# Fitting a nanobody to Protein C10

One leucine, at the start of a helix in *Xenopus tropicalis* Protein C10, sits cradled by the starting nanobody's framework and CDR2 loop. Nearby, CDR3 lies across hydrophobic helices edged with charged residues.

Target: MSSLQRSAPASQNVSLPLEQVKEALGEVLNALQSPTGSARLEEARENSGNDLGKVLQLLLPAAVQIQQEVLQNYGFSPDGEGVLRFARLVKSYESQDPEIAAMSSKLKSFFLPPLPLPPHAGLSAPSS

Starting nanobody: EVQLVESGGGVVQPGGSLRLSCAASGFTFSDYDMYWYRQAAGIERELIAYINYGGGALYVDSVKGRFTISRDNSENTMYLQMNSLRAEDTGLYYCARPLEDVWFPPLLHEELLHWGQGTLVTVSS

All structures and binding effects here are computed, and none has been tested experimentally. Numbering runs sequentially along each chain, without an antibody scheme. Each design makes swaps in the incumbent, the best binder so far.

## The aromatic tip of CDR3 and its surroundings

Binder Phe104 rests on target Val64 and Val83. Would phenylalanine 104 to leucine, with asparagine 52 to valine, glycine 54 to threonine and tyrosine 59 to phenylalanine in CDR2, leave binding unaffected? Yes, essentially, by prediction, so the incumbent stays. In a shifted pose, Leu104 meets target Val83, Leu84 and Ala87. Position 59 keeps its hydrogen bond to target Leu52, which needs only backbone atoms.

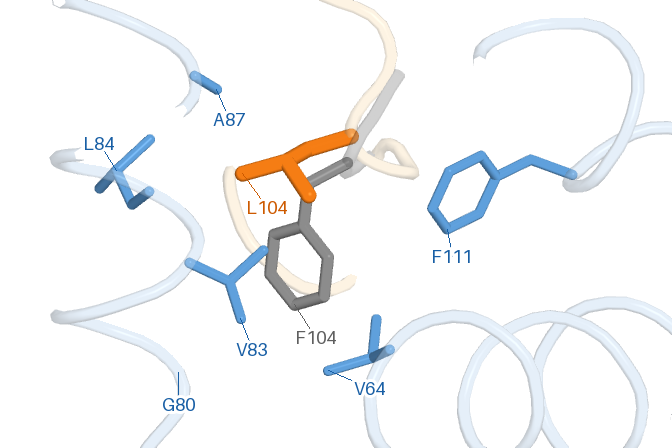
Phenylalanine 104 (gray) to leucine (orange), with target Val64, Val83 and Leu84 (blue). In every panel, a dashed line is a polar contact in that particular model; the description keeps to bonds found in a majority of the models.

Binder Trp103 nestles among target residues including Gln67, Phe86, Lys108 and Phe111, while His109 grazes target Leu84. After tryptophan 103 to glycine and histidine 109 to lysine, how well does the nanobody bind? Probably about as well. The ring's contacts vanish, but the pose shifts and binder Tyr53 reaches the target's tail, perhaps compensating.

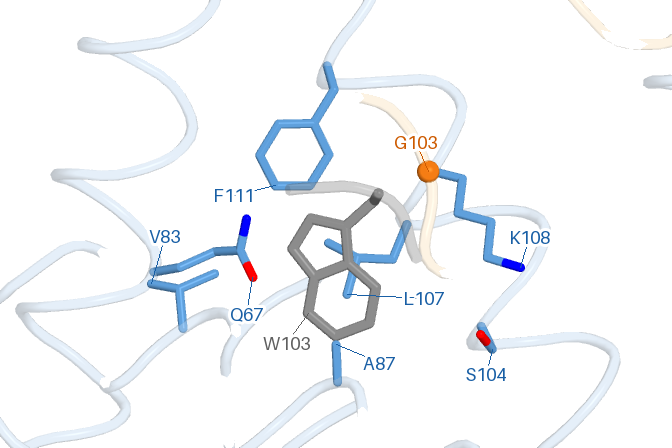
Tryptophan 103 to glycine, beside target Gln67, Lys108 and Phe111.

If those positions instead take tryptophan 103 to phenylalanine and histidine 109 to glutamate, which way does binding move? Probably nowhere. The smaller ring retains target Ala87, Leu107 and Lys108, apparently enough.

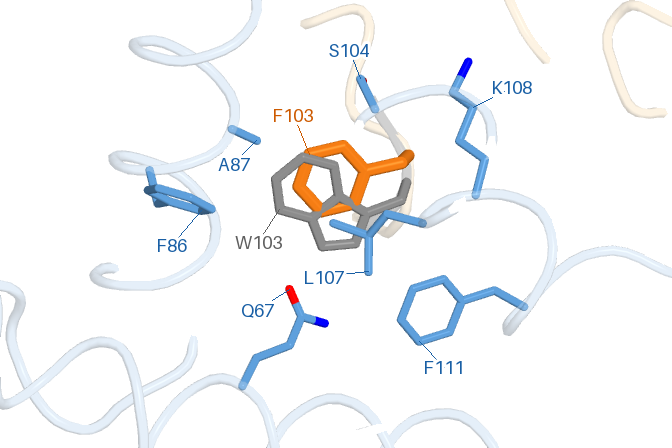
Tryptophan 103 to phenylalanine, beside target Ala87, Leu107 and Lys108.

In CDR1, Asp31 brushes target Lys108. Would aspartate 31 to tryptophan, tryptophan 103 to phenylalanine and phenylalanine 104 to leucine leave binding unchanged? Yes, predicted binding holds. The pose shifts, Trp31 finds no steady partner, and Phe103 reaches target Leu60 and Leu112, suggesting that this surface accepts several hydrophobic arrangements.

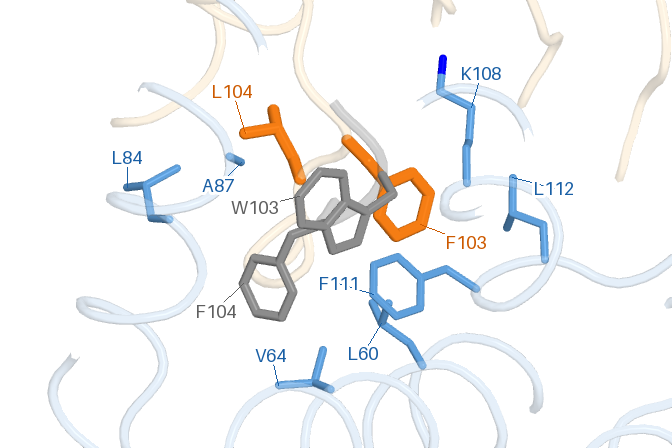
Tryptophan 103 to phenylalanine and phenylalanine 104 to leucine, near target Leu60 and Phe111.

Binder Tyr53 skims target Leu112 and Leu115, and the binder's own Leu112 leans on target Leu84. How does binding fare after tyrosine 53 to serine and leucine 112 to asparagine? Probably much as before. As the pose adjusts, binder Glu100 takes over target Leu84, possibly covering the loss.

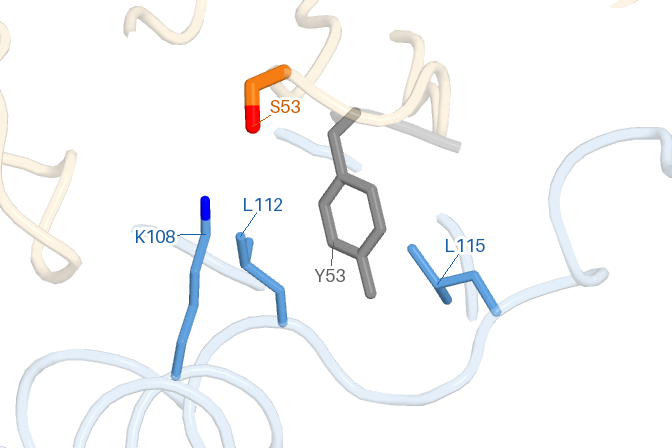
Tyrosine 53 to serine, near target Lys108, Leu112 and Leu115.

## CDR3 along the helices

Binder Val102 touches target Ala87, while Pro106 has no steady partner. Where does binding go with valine 102 to leucine, tryptophan 103 to glycine, phenylalanine 104 to isoleucine and proline 106 to glycine? Downward in the prediction, though with some doubt. Leu102 adds target Lys91 and Ile104 covers part of the tryptophan's site, so the contacts offer no clear explanation.

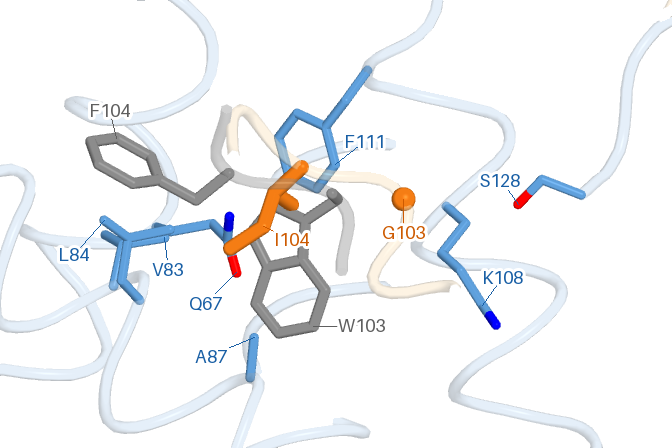
Tryptophan 103 to glycine and phenylalanine 104 to isoleucine, near target Val83, Ala87 and Phe111.

Binder Pro105 lies against target Leu60, and Gly54 grazes target Leu115 and Pro116. Is binding indifferent to glycine 54 to aspartate, alanine 57 to threonine, proline 105 to isoleucine and histidine 109 to lysine? No, it is predicted to rise, and this design becomes the incumbent. The new side chains touch little, but binder Phe104 moves onto target Leu60 and Phe111. Losing the proline may let the loop resettle, though no swap is isolated.

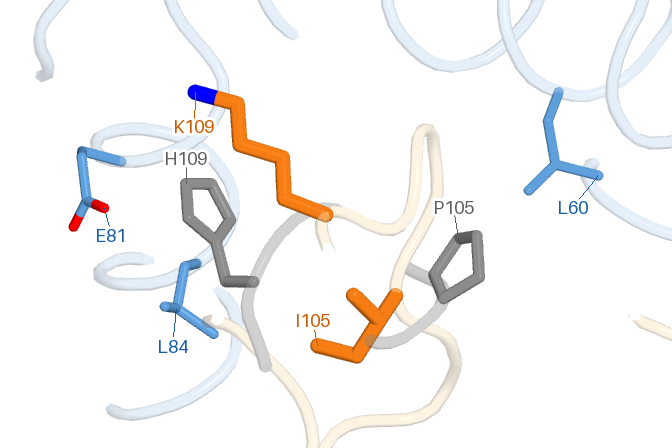
Proline 105 to isoleucine and histidine 109 to lysine, near target Leu60, Glu81 and Leu84.

Binder Val102 still touches target Ala87, and both neighboring rings now meet target Phe111. How well does this incumbent bind after valine 102 to leucine, tryptophan 103 to glycine and phenylalanine 104 to isoleucine? Probably slightly better, and the swaps carry forward. Leu102 spans target Ala87, Arg88 and Lys91, while Ile104 adds target Leu112. These swaps earlier accompanied a likely decline, so their surroundings seem to matter.

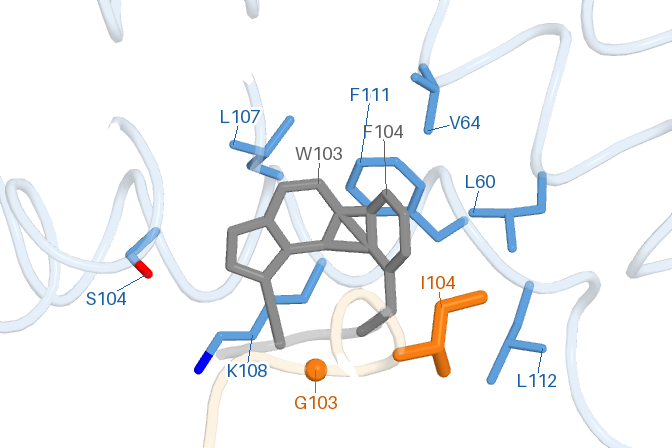
Tryptophan 103 to glycine and phenylalanine 104 to isoleucine, near target Leu60, Phe111 and Leu112.

Binder Gly103 only brushes target Lys108, and Lys109 now pairs with target Glu81. Which way does binding move on reverting leucine 102 to valine, glycine 103 to tryptophan and lysine 109 to histidine? It probably stays flat, leaving the incumbent in place. Tryptophan refills its site, but the salt bridge and some packing disappear, plausibly an even trade.

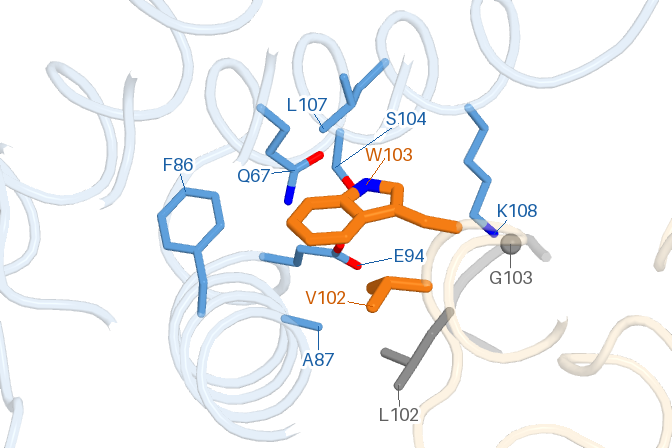
Glycine 103 to tryptophan and leucine 102 to valine, near target Phe86, Ala87 and Lys108.

Binder Ile104 touches target Leu60, Phe111 and Leu112. Would leucine 102 to isoleucine and isoleucine 104 to phenylalanine leave binding alone? Yes, essentially, as modelled. Phe104 adds target Val55 while Ile102 loses target Arg88 and Lys91, changes that may cancel.

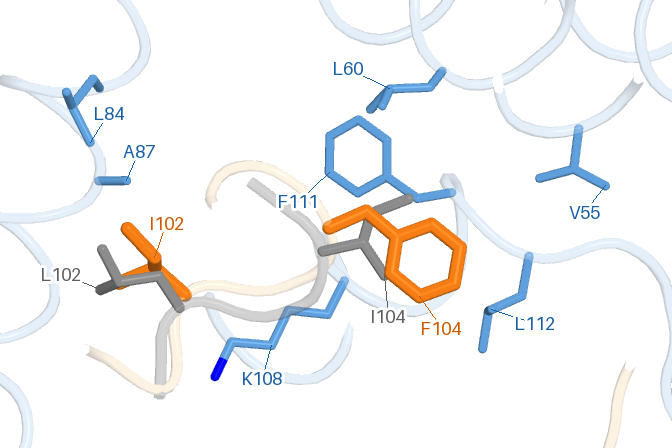
Isoleucine 104 to phenylalanine and leucine 102 to isoleucine, near target Val55, Ala87 and Phe111.

## The charged rim

Binder Tyr53 now lacks a steady partner, while binder Leu112 rests on target Leu84. How is binding after tyrosine 53 to threonine and leucine 112 to asparagine? Probably better, making this the incumbent. Asn112 only skims the surface, but binder Lys64 gains a hydrogen bond to target Asn50, and Asp101 settles against target Lys91. The benefit looks indirect, and the same asparagine appeared earlier in a neutral design.

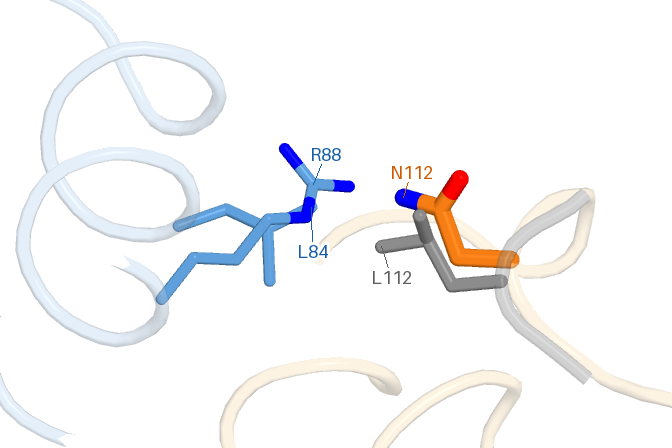
Leucine 112 to asparagine, near target Leu84 and Arg88.

Binder Leu99 and Glu110 make no lasting target contact. Where would leucine 99 to aspartate and glutamate 110 to lysine send binding? Probably nowhere. Asp99 just reaches target Arg88 and Lys110 stays free, so both charges seem too peripheral to count.

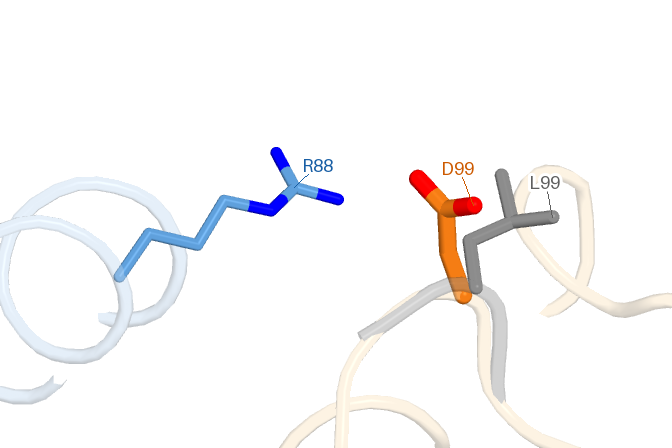
Leucine 99 to aspartate, near target Arg88.

## The hydrophobic center and flanking loops

Binder Leu58 lies among target Leu52, Val55, Pro113 and Leu115, Glu100 pairs with target Arg88, and Ile104 touches target Leu56 and Leu112. Does binding hold steady through leucine 58 to valine, glutamate 100 to tyrosine and isoleucine 104 to tyrosine? No, it is predicted to fall sharply. No reliable pose emerges, so lost packing, a broken salt bridge and a buried hydroxyl are only candidate causes.

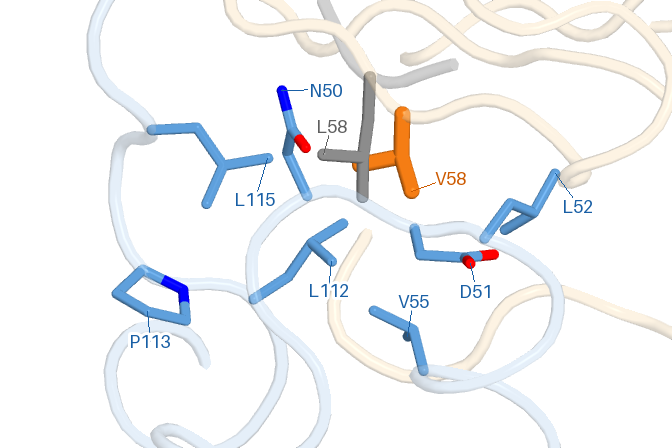
Leucine 58 to valine, with target Leu52, Val55 and Pro113.

Binder Asp101 forms a salt bridge with target Lys91, and Ile105 touches target Leu84 and Phe111. How well does the nanobody bind after aspartate 101 to glutamate and isoleucine 105 to phenylalanine? Probably about as well. The ring adds target Leu60, Val64 and Val83, perhaps offset by lost salt bridges to target Lys91 and Glu81.

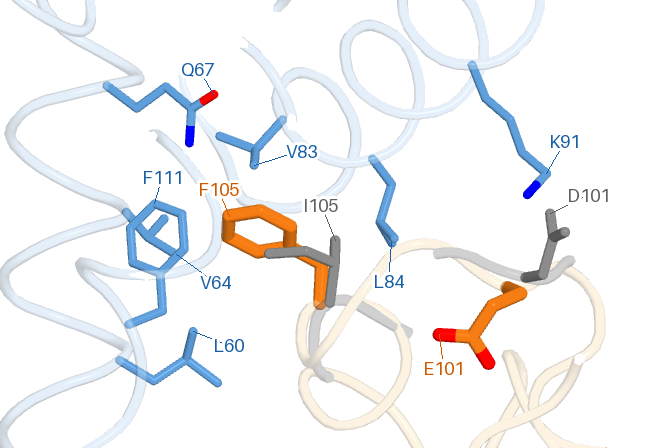
Isoleucine 105 to phenylalanine and aspartate 101 to glutamate, near target Leu60, Val83 and Lys91.

Binder Leu58 and Tyr59 both hold target Leu52. Which way does binding move with leucine 58 to isoleucine and tyrosine 59 to phenylalanine? Downward, the model predicts. The backbone bond survives, but the pose shifts and Ile58 loses target Pro113 and Leu115. Since Phe59 was tolerated earlier, branching near the backbone at 58 is the likelier cause.

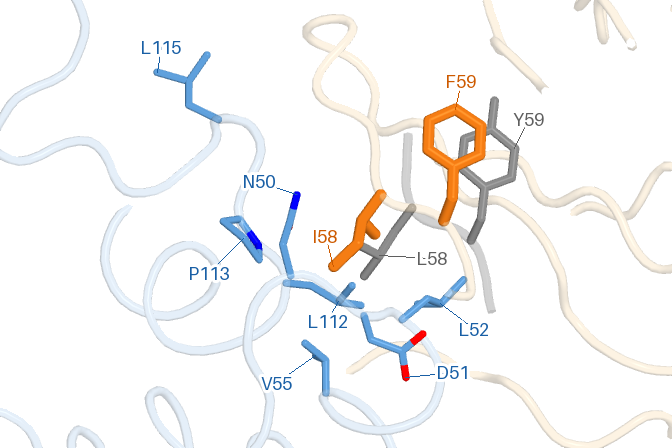
Leucine 58 to isoleucine and tyrosine 59 to phenylalanine, near target Leu52, Pro113 and Leu115.

Binder Thr57 grazes target Leu115 and Pro116, and Ile104 remains against target Leu56 and Leu112. Would threonine 57 to arginine, leucine 99 to glutamate, glycine 103 to glutamate and isoleucine 104 to tryptophan leave binding unaffected? No, predicted binding drops steeply. Trp104 fills the former Trp103 site and Glu103 pairs with target Lys108, but the shifted binder loses contacts at target Asn50, Asp51 and Leu52, which may matter more.

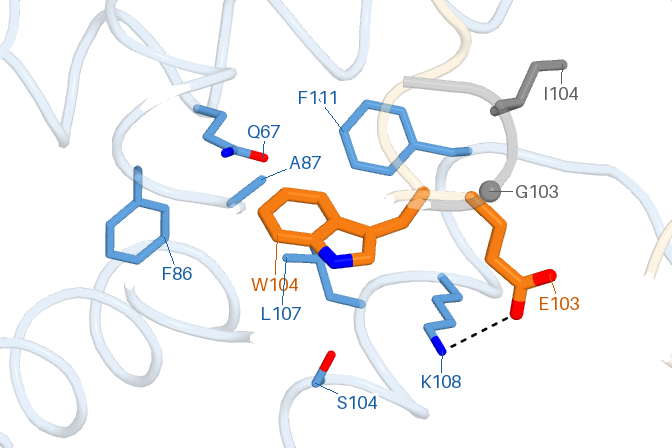
Isoleucine 104 to tryptophan and glycine 103 to glutamate near target Phe86 and Lys108, with the old binder laid onto the new pose.

Binder Leu99 has no steady partner, and Pro106 brushes target Leu84. How does binding fare after leucine 99 to lysine and proline 106 to glycine? Probably better, and both swaps are kept. Neither adds contacts, but the pose shifts and binder Thr57 and Tyr59 gain backbone hydrogen bonds to target Pro114 and Asn50, respectively. A more flexible CDR3 may permit this, though the swaps cannot be separated.

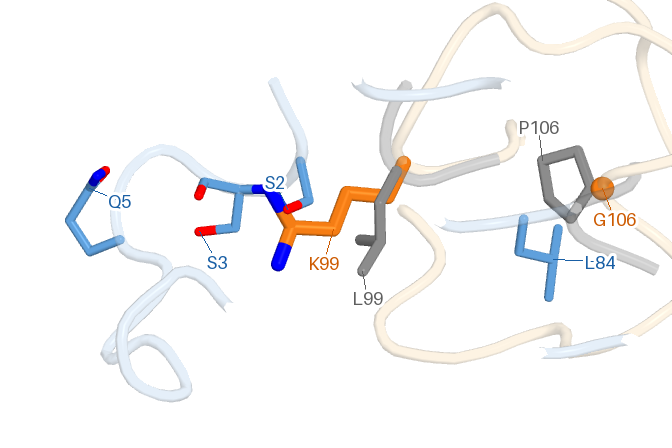
Leucine 99 to lysine and proline 106 to glycine, with target Ser2, Ser3, Gln5 and Leu84.

## The whole interface

That design is the best overall, predicted to bind far better than the start: EVQLVESGGGVVQPGGSLRLSCAASGFTFSDYDMYWYRQAAGIERELIAYINTDGGTLYVDSVKGRFTISRDNSENTMYLQMNSLRAEDTGLYYCARPKEDLGIIGLLKEENLHWGQGTLVTVSS

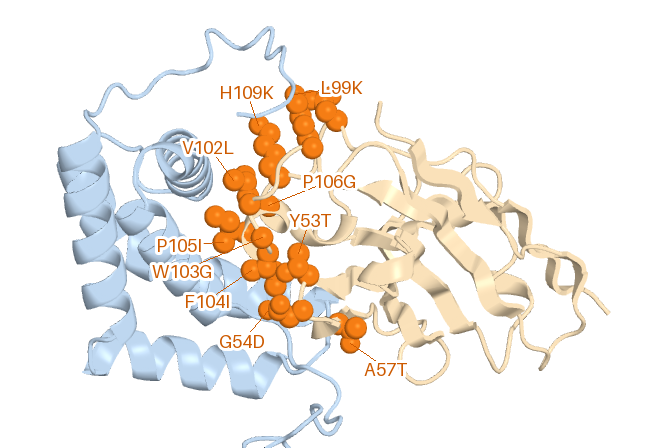
The final complex, with the target pale blue, the binder pale orange and side chains changed from the start as orange spheres.

The predictions favor a binder that surrounds target Leu52 with Leu47, Leu58 and Val60, while the backbone at 57 and 59 hydrogen-bonds to the target's. In CDR3, they favor aliphatic side chains at 102, 104, 105, 107 and 108 against the hydrophobic helices. Around the rim, binder Lys64, Glu100, Asp101 and Lys109 pair with target Asp51, Arg88, Lys91 and Glu81, respectively.

A large ring at 103 appears optional, and phenylalanine is tolerated at 104 or 105. The predictions argue against valine or isoleucine at 58, tyrosine or tryptophan at 104, and giving up the acid at 100, though each warning comes from swaps made together.